# Fitting a minibinder to the helices of an ESAT-6-like protein

How do you cover a long, oily surface with a small protein? The site on this ESAT-6-like protein from Eubacteriales is mostly helical, lined with leucines, methionines and aromatic rings and edged with polar groups. A partner has to match those shapes without stranding a charge away from water.

The target sequence: MAERITVTPEELRTSSSNFTTKSGQIREILSYLRTEVNNLEASWKGAAQSQFFVMYSEMESTLNQFPDVLDGISGQLTTVADTLEETDEALKTALQG

The starting binder, 78 residues in four helices: DDDDEKEIERRIAKLFAAVLQLIADVLDNDLVREVIESNGKLGGLFSALEEVPDIAKRNPDGDDEEFWRLMRELAKLS

Modelled complex:
Amino acid sequence: MAERITVTPEELRTSSSNFTTKSGQIREILSYLRTEVNNLEASWKGAAQSQFFVMYSEMESTLNQFPDVLDGISGQLTTVADTLEETDEALKTALQG
Amino acid sequence: DDDDEKEIERRIAKLFAAVLQLIADVLDNDLVREVIESNGKLGGLFSALEEVPDIAKRNPDGDDEEFWRLMRELAKLS
């Protein structure tokens, strides 16, 4: 009960699509954040301005790791779904013999 | 000008808190969490993102010191 594998290709493809959707949502949020930060850059005054942009760039790079990993997992789930369909087809063929 | 700079910093803190909360909400899924927690860097990043709602509740006026601490922690995990 601690570890169970989704057994149907359809469920795997649904999970794969969910990961791709979540990846896209994060990329859109990060794009929105970059736009707002760029707008604030024009109005920012103070000694800390350059340090903020360095820290923001590092944080943006770090946050982009989430959608990259999610996209990778989505691809892996698709591959497993494809493999299960191929295995199931081979089993059906063998059983007909 | 100091007062203006503090107001800009507060607006930035509120913007980032809202954005980081949105990202945390997108990542709030059992399978996503399992993968993130198995990746040491991403696990630390996700834990920092989960702090955002608690920080916002404790500092409704946008405490710049706590916001900048979170930002530095997030940057450090890259």
């Amino acid at each position: 009960m601690a570890e169970r594998i989704t057994v149907t290709p359809e469920e795997l493809r649904t999970s794969s699509s969910n990961f791709t959707t979540k990846s896209g949502q994060i990329r859109e949020i990060l794009s929105y954040l970059r736009t707002e930060v760029n707008n604030l850059e024009a109005s920012w005054k103070g000694a800390a301005q350059s340090q903020f942009f360095v820290m923001y760039s590092e944080m943006e790079s770090t946050l982009n790791q989430f959608p990259d990993v999610l996209d990778g997992i989505s691809g892996q789930l698709t591959t497993v779904a494809d493999t299960l369909e191929e295995t199931d087809e081979a089993l059906k063929t063998a059983l007909q013999g | 000008d100091d007062d203006d700079e503090k107001e800009i910093e507060r607006r930035i803190a509120k913007l980032f808190a809202a954005v980081l909360q949105l990202i945390a909400d997108v990542l709030d899924n059992d399978l996503v969490r399992e993968v993130i927690e198995s990746n040491g860097k991403l696990g630390g990043l996700f834990s920092a993102l989960e702090e955002v709602p608690d920080i916002a509740k404790r500092n409704p006026d946008g405490d710049d010191e706590e916001f900048w601490r979170l930002m530095r922690e997030l940057a450090k995990l890259s």

All structures and binding outcomes here were computed, and none was measured. A script chose the swaps, and each design was built on and compared with the best one so far, called the baseline.

## F to V at position 16, M to Y at position 71

Binder F16, in helix 1, lay against target L33, V37, F52, Y56 and M59, while M71, in helix 4, met target M55 and M59. The variant was predicted to bind more loosely and was dropped. It had no reliable pose. Valine may have underfilled the ring's space, or tyrosine crowded the methionines.

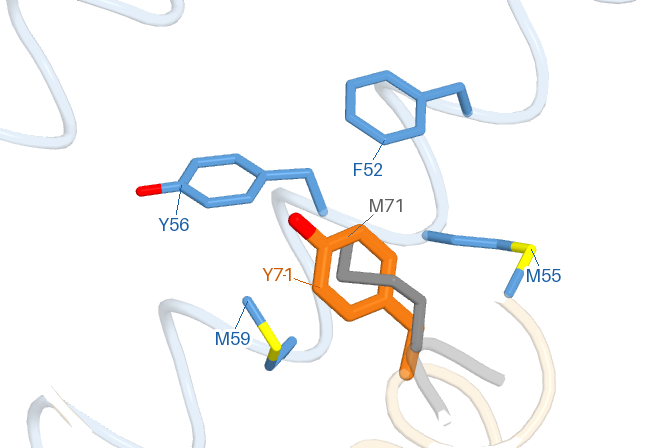
M to Y at position 71 near target F52, M55, Y56 and M59, with the old side chain gray, the new one orange and target residues blue. Throughout, dashed lines are the polar contacts of just the one model drawn; only those that persist from model to model count as bonds in the text.

## I to L at position 12, F to L at position 16, I to K at position 23

Along binder helix 1, I12 touched target L40, W44 and F52, F16 held its cluster, and I23 met target I26 and I29. These swaps were expected to weaken binding, so the baseline stayed. No convincing complex emerged. Placing a charge between isoleucines could be costly, as could losing the ring.

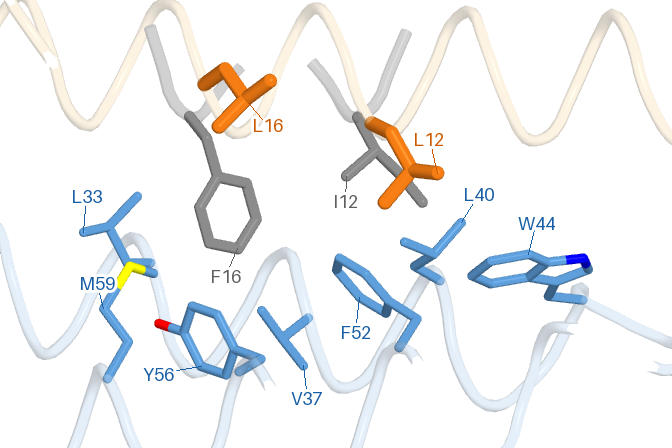
I to L at position 12 and F to L at position 16, with target L33, L40, W44 and F52.

## I to G at position 12, F to I at position 16, W to M at position 68

Binder I12, F16 and helix 4's W68 all converged on target F52, with W68 also reaching target W44 and M55. In silico, affinity fell and the design was discarded. Its placement was uncertain. All three side chains shrank, probably hollowing out the same patch.

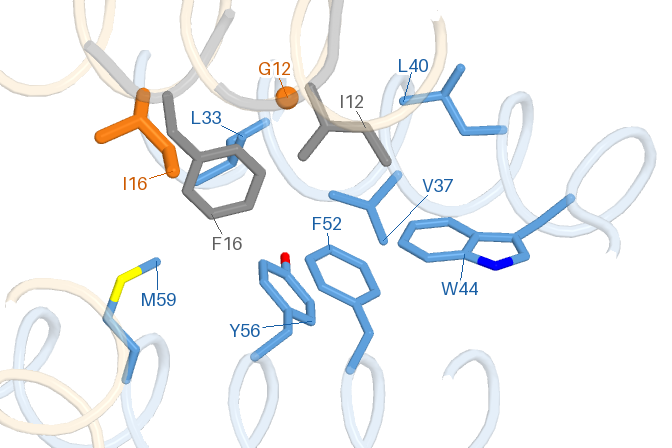
F to I at position 16 and I to G at position 12, laid onto the baseline pose near target L33, W44 and F52.

## E to W at position 5, V to L at position 32

Binder E5 only grazed the target from W44 to A48, and V32, in helix 2, rested on target F19. Modelled association deteriorated, and neither swap was kept. With no dependable pose, the contacts could not explain why.

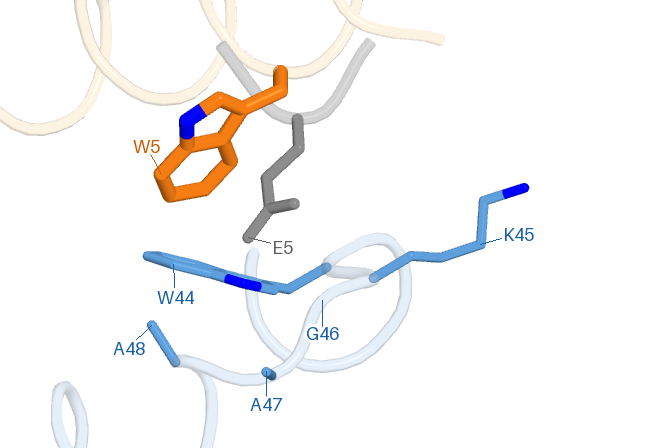
E to W at position 5, laid onto the baseline pose beside target W44 through A48.

## L to V at position 42, M to G at position 71

Binder L42, in helix 3, covered target F66 and V69, and M71 bridged two target methionines. All told, the variant was predicted to bind more weakly and was set aside. No firm pose was found. Both swaps removed nonpolar surface, and glycine may also have loosened helix 4.

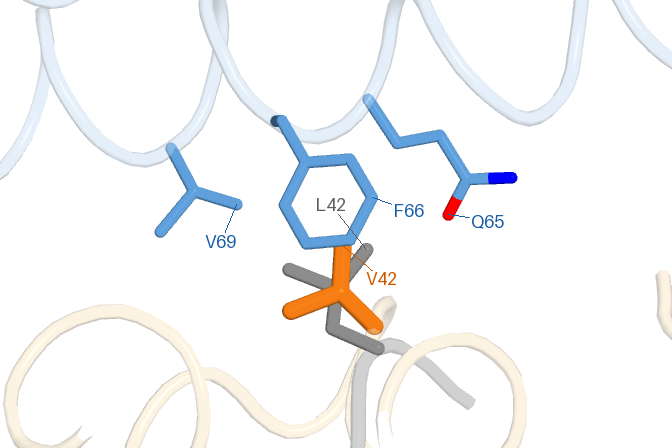
L to V at position 42, laid onto the baseline pose near target Q65, F66 and V69.

## D to E at position 4, L to I at position 49

Binder D4 had no lasting target contact, while L49, in helix 3, leaned on target F66. Our calculations indicated that the pair strongly favored complex formation, making this the new baseline. E4 remained uninvolved and I49 still met target F66. Isoleucine's earlier branch may have fitted better, but the contacts did not explain so large a gain.

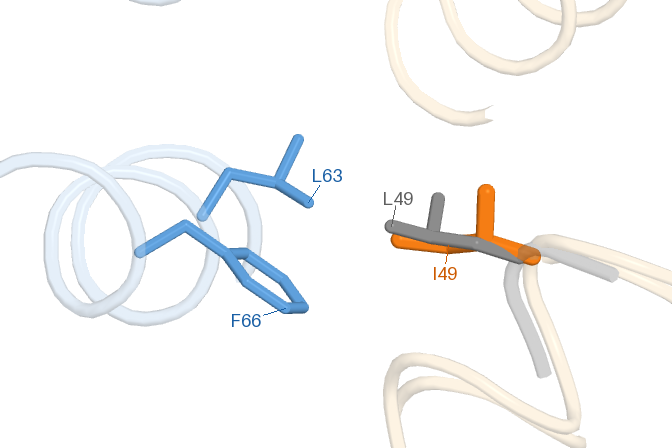
L to I at position 49, with target L63 and F66.

## I to M at position 12, F to V at position 46, W to I at position 68

Binder I12 sat against target L40, W44 and F52, F46 against target F66, and W68 against target M55. This combination was predicted to bind far more loosely and went no further. The model could not place it with confidence. Losing two aromatic rings may have cost packing both at the interface and inside the binder.

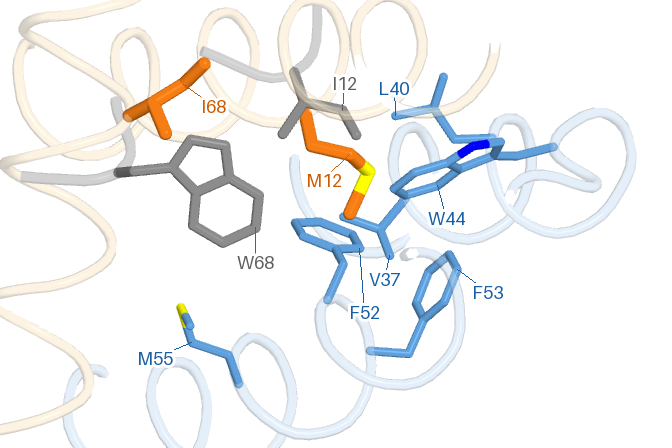
I to M at position 12 and W to I at position 68, laid onto the baseline pose near target L40, W44, F52 and M55.

## F to D at position 16, L to K at position 74

Binder F16 touched target L33, F52, Y56 and M59, and L74 shared that methionine. The swaps were expected to weaken binding sharply and were rejected. There was no trustworthy pose. Burying either charge would probably mean shedding water with little compensation from these neighbors.

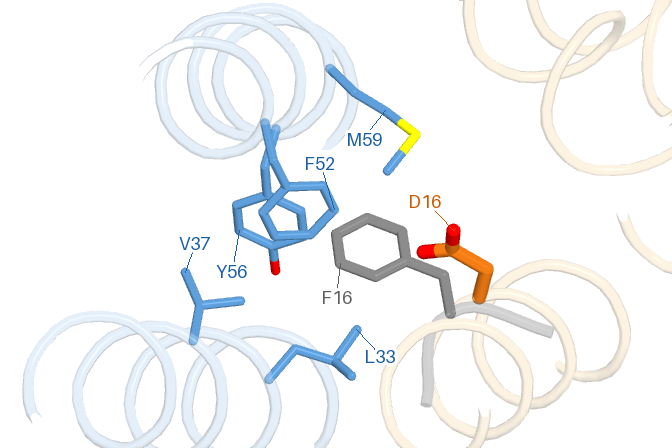
F to D at position 16, with target L33, V37, F52, Y56 and M59.

## L to I at position 42, I to V at position 49

Binder L42 contacted target Q65, F66 and V69, and I49 also met target F66. In silico, affinity dropped steeply, leaving the baseline in place. The pose was unresolved. Moving one branch and removing one carbon are small changes, so the fit around target F66 may be exacting.

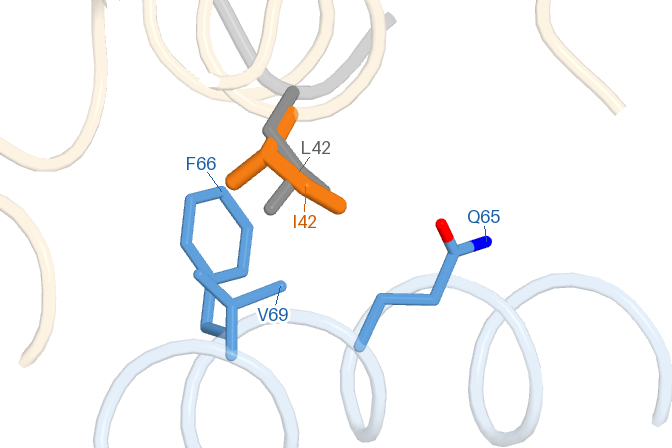
L to I at position 42, laid onto the baseline pose near target Q65, F66 and V69.

## L to W at position 20, I to F at position 49

Binder L20 touched target L63, and I49 touched target F66. Modelled association worsened, so both swaps were dropped. W20 added target M59 and F49 added target L63, but binder L74 lost its contact with target M59. Two bulky rings may have displaced existing packing.

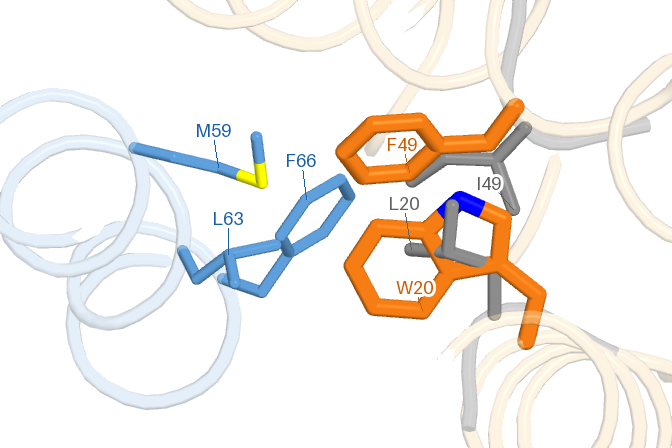
I to F at position 49 and L to W at position 20, with target M59, L63 and F66.

## E to L at position 5, R to E at position 11, L to H at position 42

Binder E5 hydrogen-bonded to the backbone of target A48, R11 brushed target L40, and L42 met target Q65, F66 and V69. Overall, predicted binding was much weaker, and the baseline stood.

The binder shifted. L5 reached target W44, E11 had no steady partner, and H42 only skimmed target V69. Binder I8, I12 and F16 found new neighbors, but the first two left target W44 and the third left target F52. Losing those aromatic contacts probably outweighed the gains.

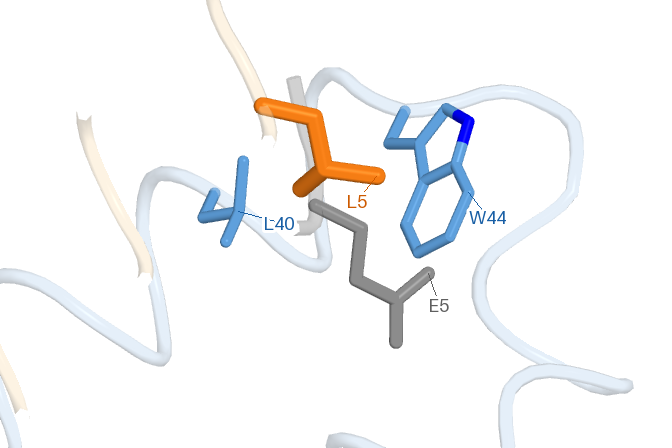
E to L at position 5 near target L40 and W44, with the old binder laid onto the new pose.

## L to R at position 15, L to Y at position 20, I to L at position 23, V to N at position 35

Binder L15 lay on target Y32, L33 and E36, and L20 on target L63. Binder I23 met target I29 and L63, while V35 met target F19 and I73. Calculations indicated that the set heavily disfavored complex formation, and it was discarded. No credible pose formed, perhaps because three nonpolar contact points acquired polar groups at once.

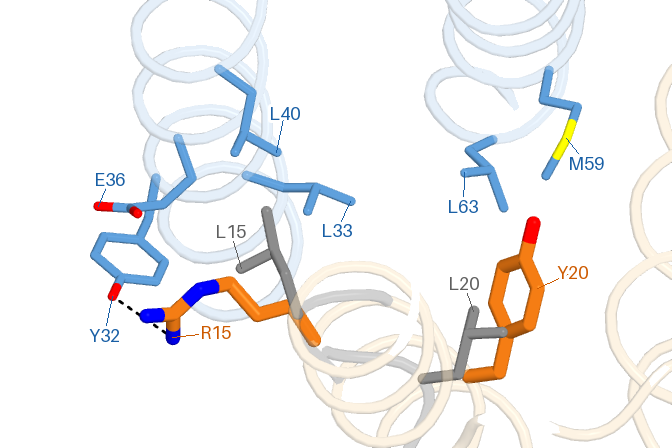
L to R at position 15 and L to Y at position 20, with target Y32, L33, E36, M59 and L63.

## L to E at position 31, S to N at position 78

Binder L31, in helix 2, rested on target F19, and the terminal S78 on target T62. This design was predicted to bind more tightly and became the baseline.

E31 kept that ring contact and hydrogen-bonded to target S15 and N18, while N78 added a backbone hydrogen bond with target T62. Binder N29 gained a bond to target N18, though V26 lost one to target K22. Glutamate plausibly suited this edge by offering both a carbon stem and a polar tip.

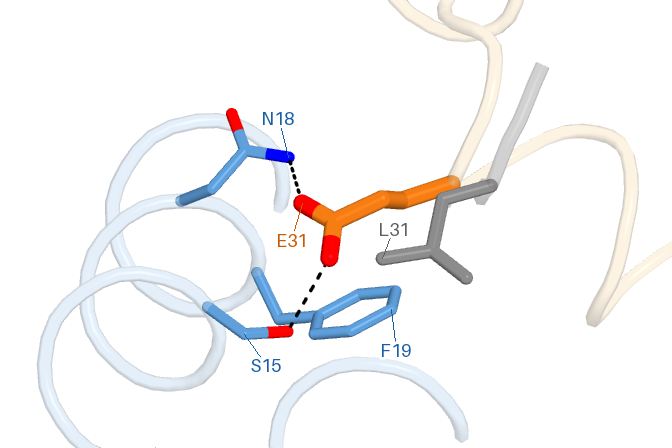
L to E at position 31, with target S15, N18 and F19.

## E to D at position 5, L to R at position 22, L to I at position 45

Binder E5 grazed the target around W44, L22 touched target I29, and L45 met target T62 and F66. The swaps were expected to improve binding, and all were carried forward. Their partners hardly changed, with R22 presumably using its carbon stem against target I29. Binder F16 regained target M59, hinting at a subtle reseating that no single swap could claim.

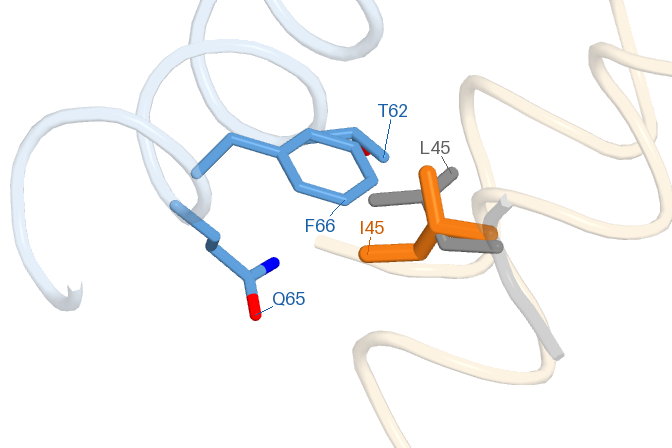
L to I at position 45, with target T62, Q65 and F66.

## I to H at position 8, L to F at position 20, G to R at position 44, L to I at position 74

Binder I8 touched target W44, L20 touched target L63, and G44 had no steady partner. Binder L74 met target M59 and made a backbone hydrogen bond with target T62. In silico, affinity rose, giving a new baseline.

H8 contacted target L40 and W44 and hydrogen-bonded to target S43, and binder D5 gained a bond to target W44. F20 spanned target M59 and L63 while I74 retained its predecessor's contacts, suggesting that phenylalanine fitted where tryptophan may have crowded. Binder R44 stayed off the interface. Any of the four could have contributed.

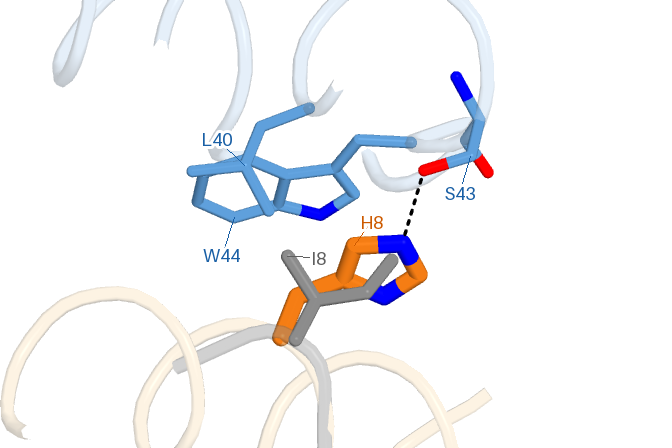
I to H at position 8, with target L40, S43 and W44.

## L to F at position 15, F to V at position 16, I to F at position 23, I to Q at position 74

Binder L15 and F16 flanked target L33, I23 met target I26 and I29, and I74 met target M59 and T62. Modelled association deteriorated badly, and the baseline was retained. No pose was convincing. Adding bulk at two helix 1 positions while removing it at another likely spoiled the fit.

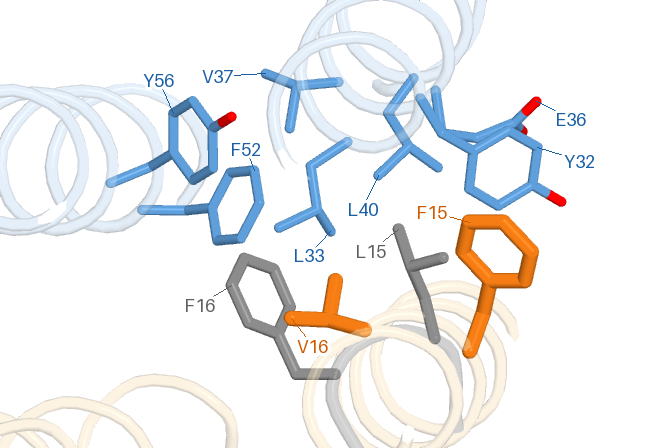
L to F at position 15 and F to V at position 16, with target Y32, L33, E36 and F52.

## F to I at position 16, W to M at position 68

Binder F16 reached target L33, V37, F52, Y56 and M59, while W68 covered target F52 and M55. In sum, the variant was predicted to bind more weakly and was not kept. I16 touched only target L33, and M68 only target M55. Neither reached target F52, suggesting that the smaller side chains could not span this patch.

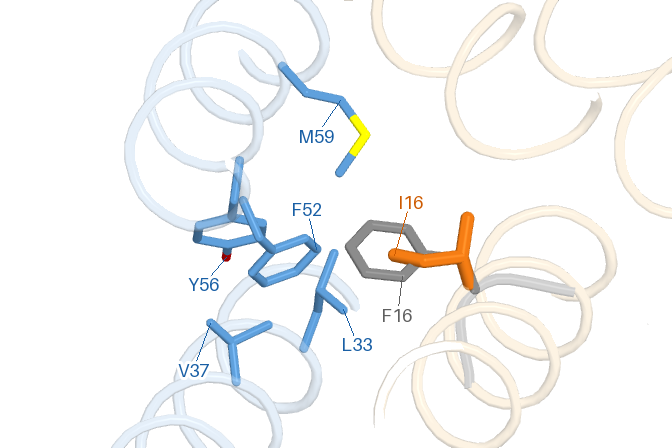
F to I at position 16, with target L33, V37, F52, Y56 and M59.

## I to L at position 23, M to Y at position 71

Binder I23 sat on target I26 and I29, and M71 on target M55 and M59. Our calculations indicated that the pair disfavored complex formation, so the baseline held. L23 traded target I26 for L30, and Y71 kept both methionines. Elsewhere, binder F16 lost target V37, L27 lost target I26, and A75 lost a backbone bond with target T62. The altered shapes may have nudged the helices apart.

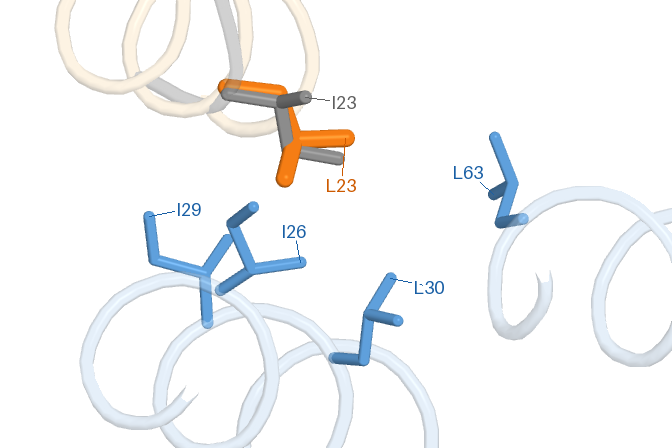
I to L at position 23, with target I26, I29, L30 and L63.

## The final design

The best design was the one that introduced binder H8, F20, R44 and I74. It also inherited E4, D5, R22, E31, I45, I49 and N78. Its interface was modelled with confidence, and its predicted binding was far better than the starting binder's.

The final sequence: DDDEDKEHERRIAKLFAAVFQRIADVLDNDEVREVIESNGKLGRIFSAIEEVPDIAKRNPDGDDEEFWRLMREIAKLN

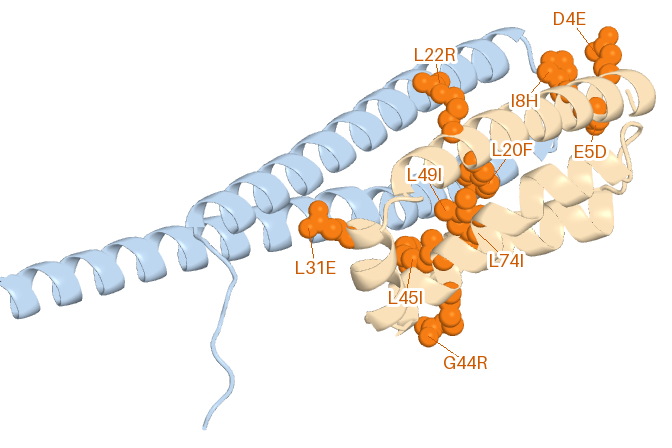
The whole final complex, with the target pale blue, the binder pale orange and side chains that differ from the start as orange spheres.

## What this target wants

The predictions favored a continuous nonpolar center. Binder F16 and W68 supplied large rings around target F52, supported by I12 and a flexible M71. Binder L15, F20 and I23 extended the strip along helix 1, while L42, I45, F46 and I49 enclosed target F66. Every design replacing binder I12, F16, I23, L42, W68 or M71 was predicted to bind worse, though swaps always came in groups, leaving individual effects uncertain.

At the edges, the predictions favored side chains that could both pack and hydrogen-bond, such as binder H8 beside target S43 and W44, and E31 beside target S15, N18 and F19. They argued against putting charges in the center, shrinking its aromatic residues, or assuming that a bigger ring or a near-identical isomer would fit.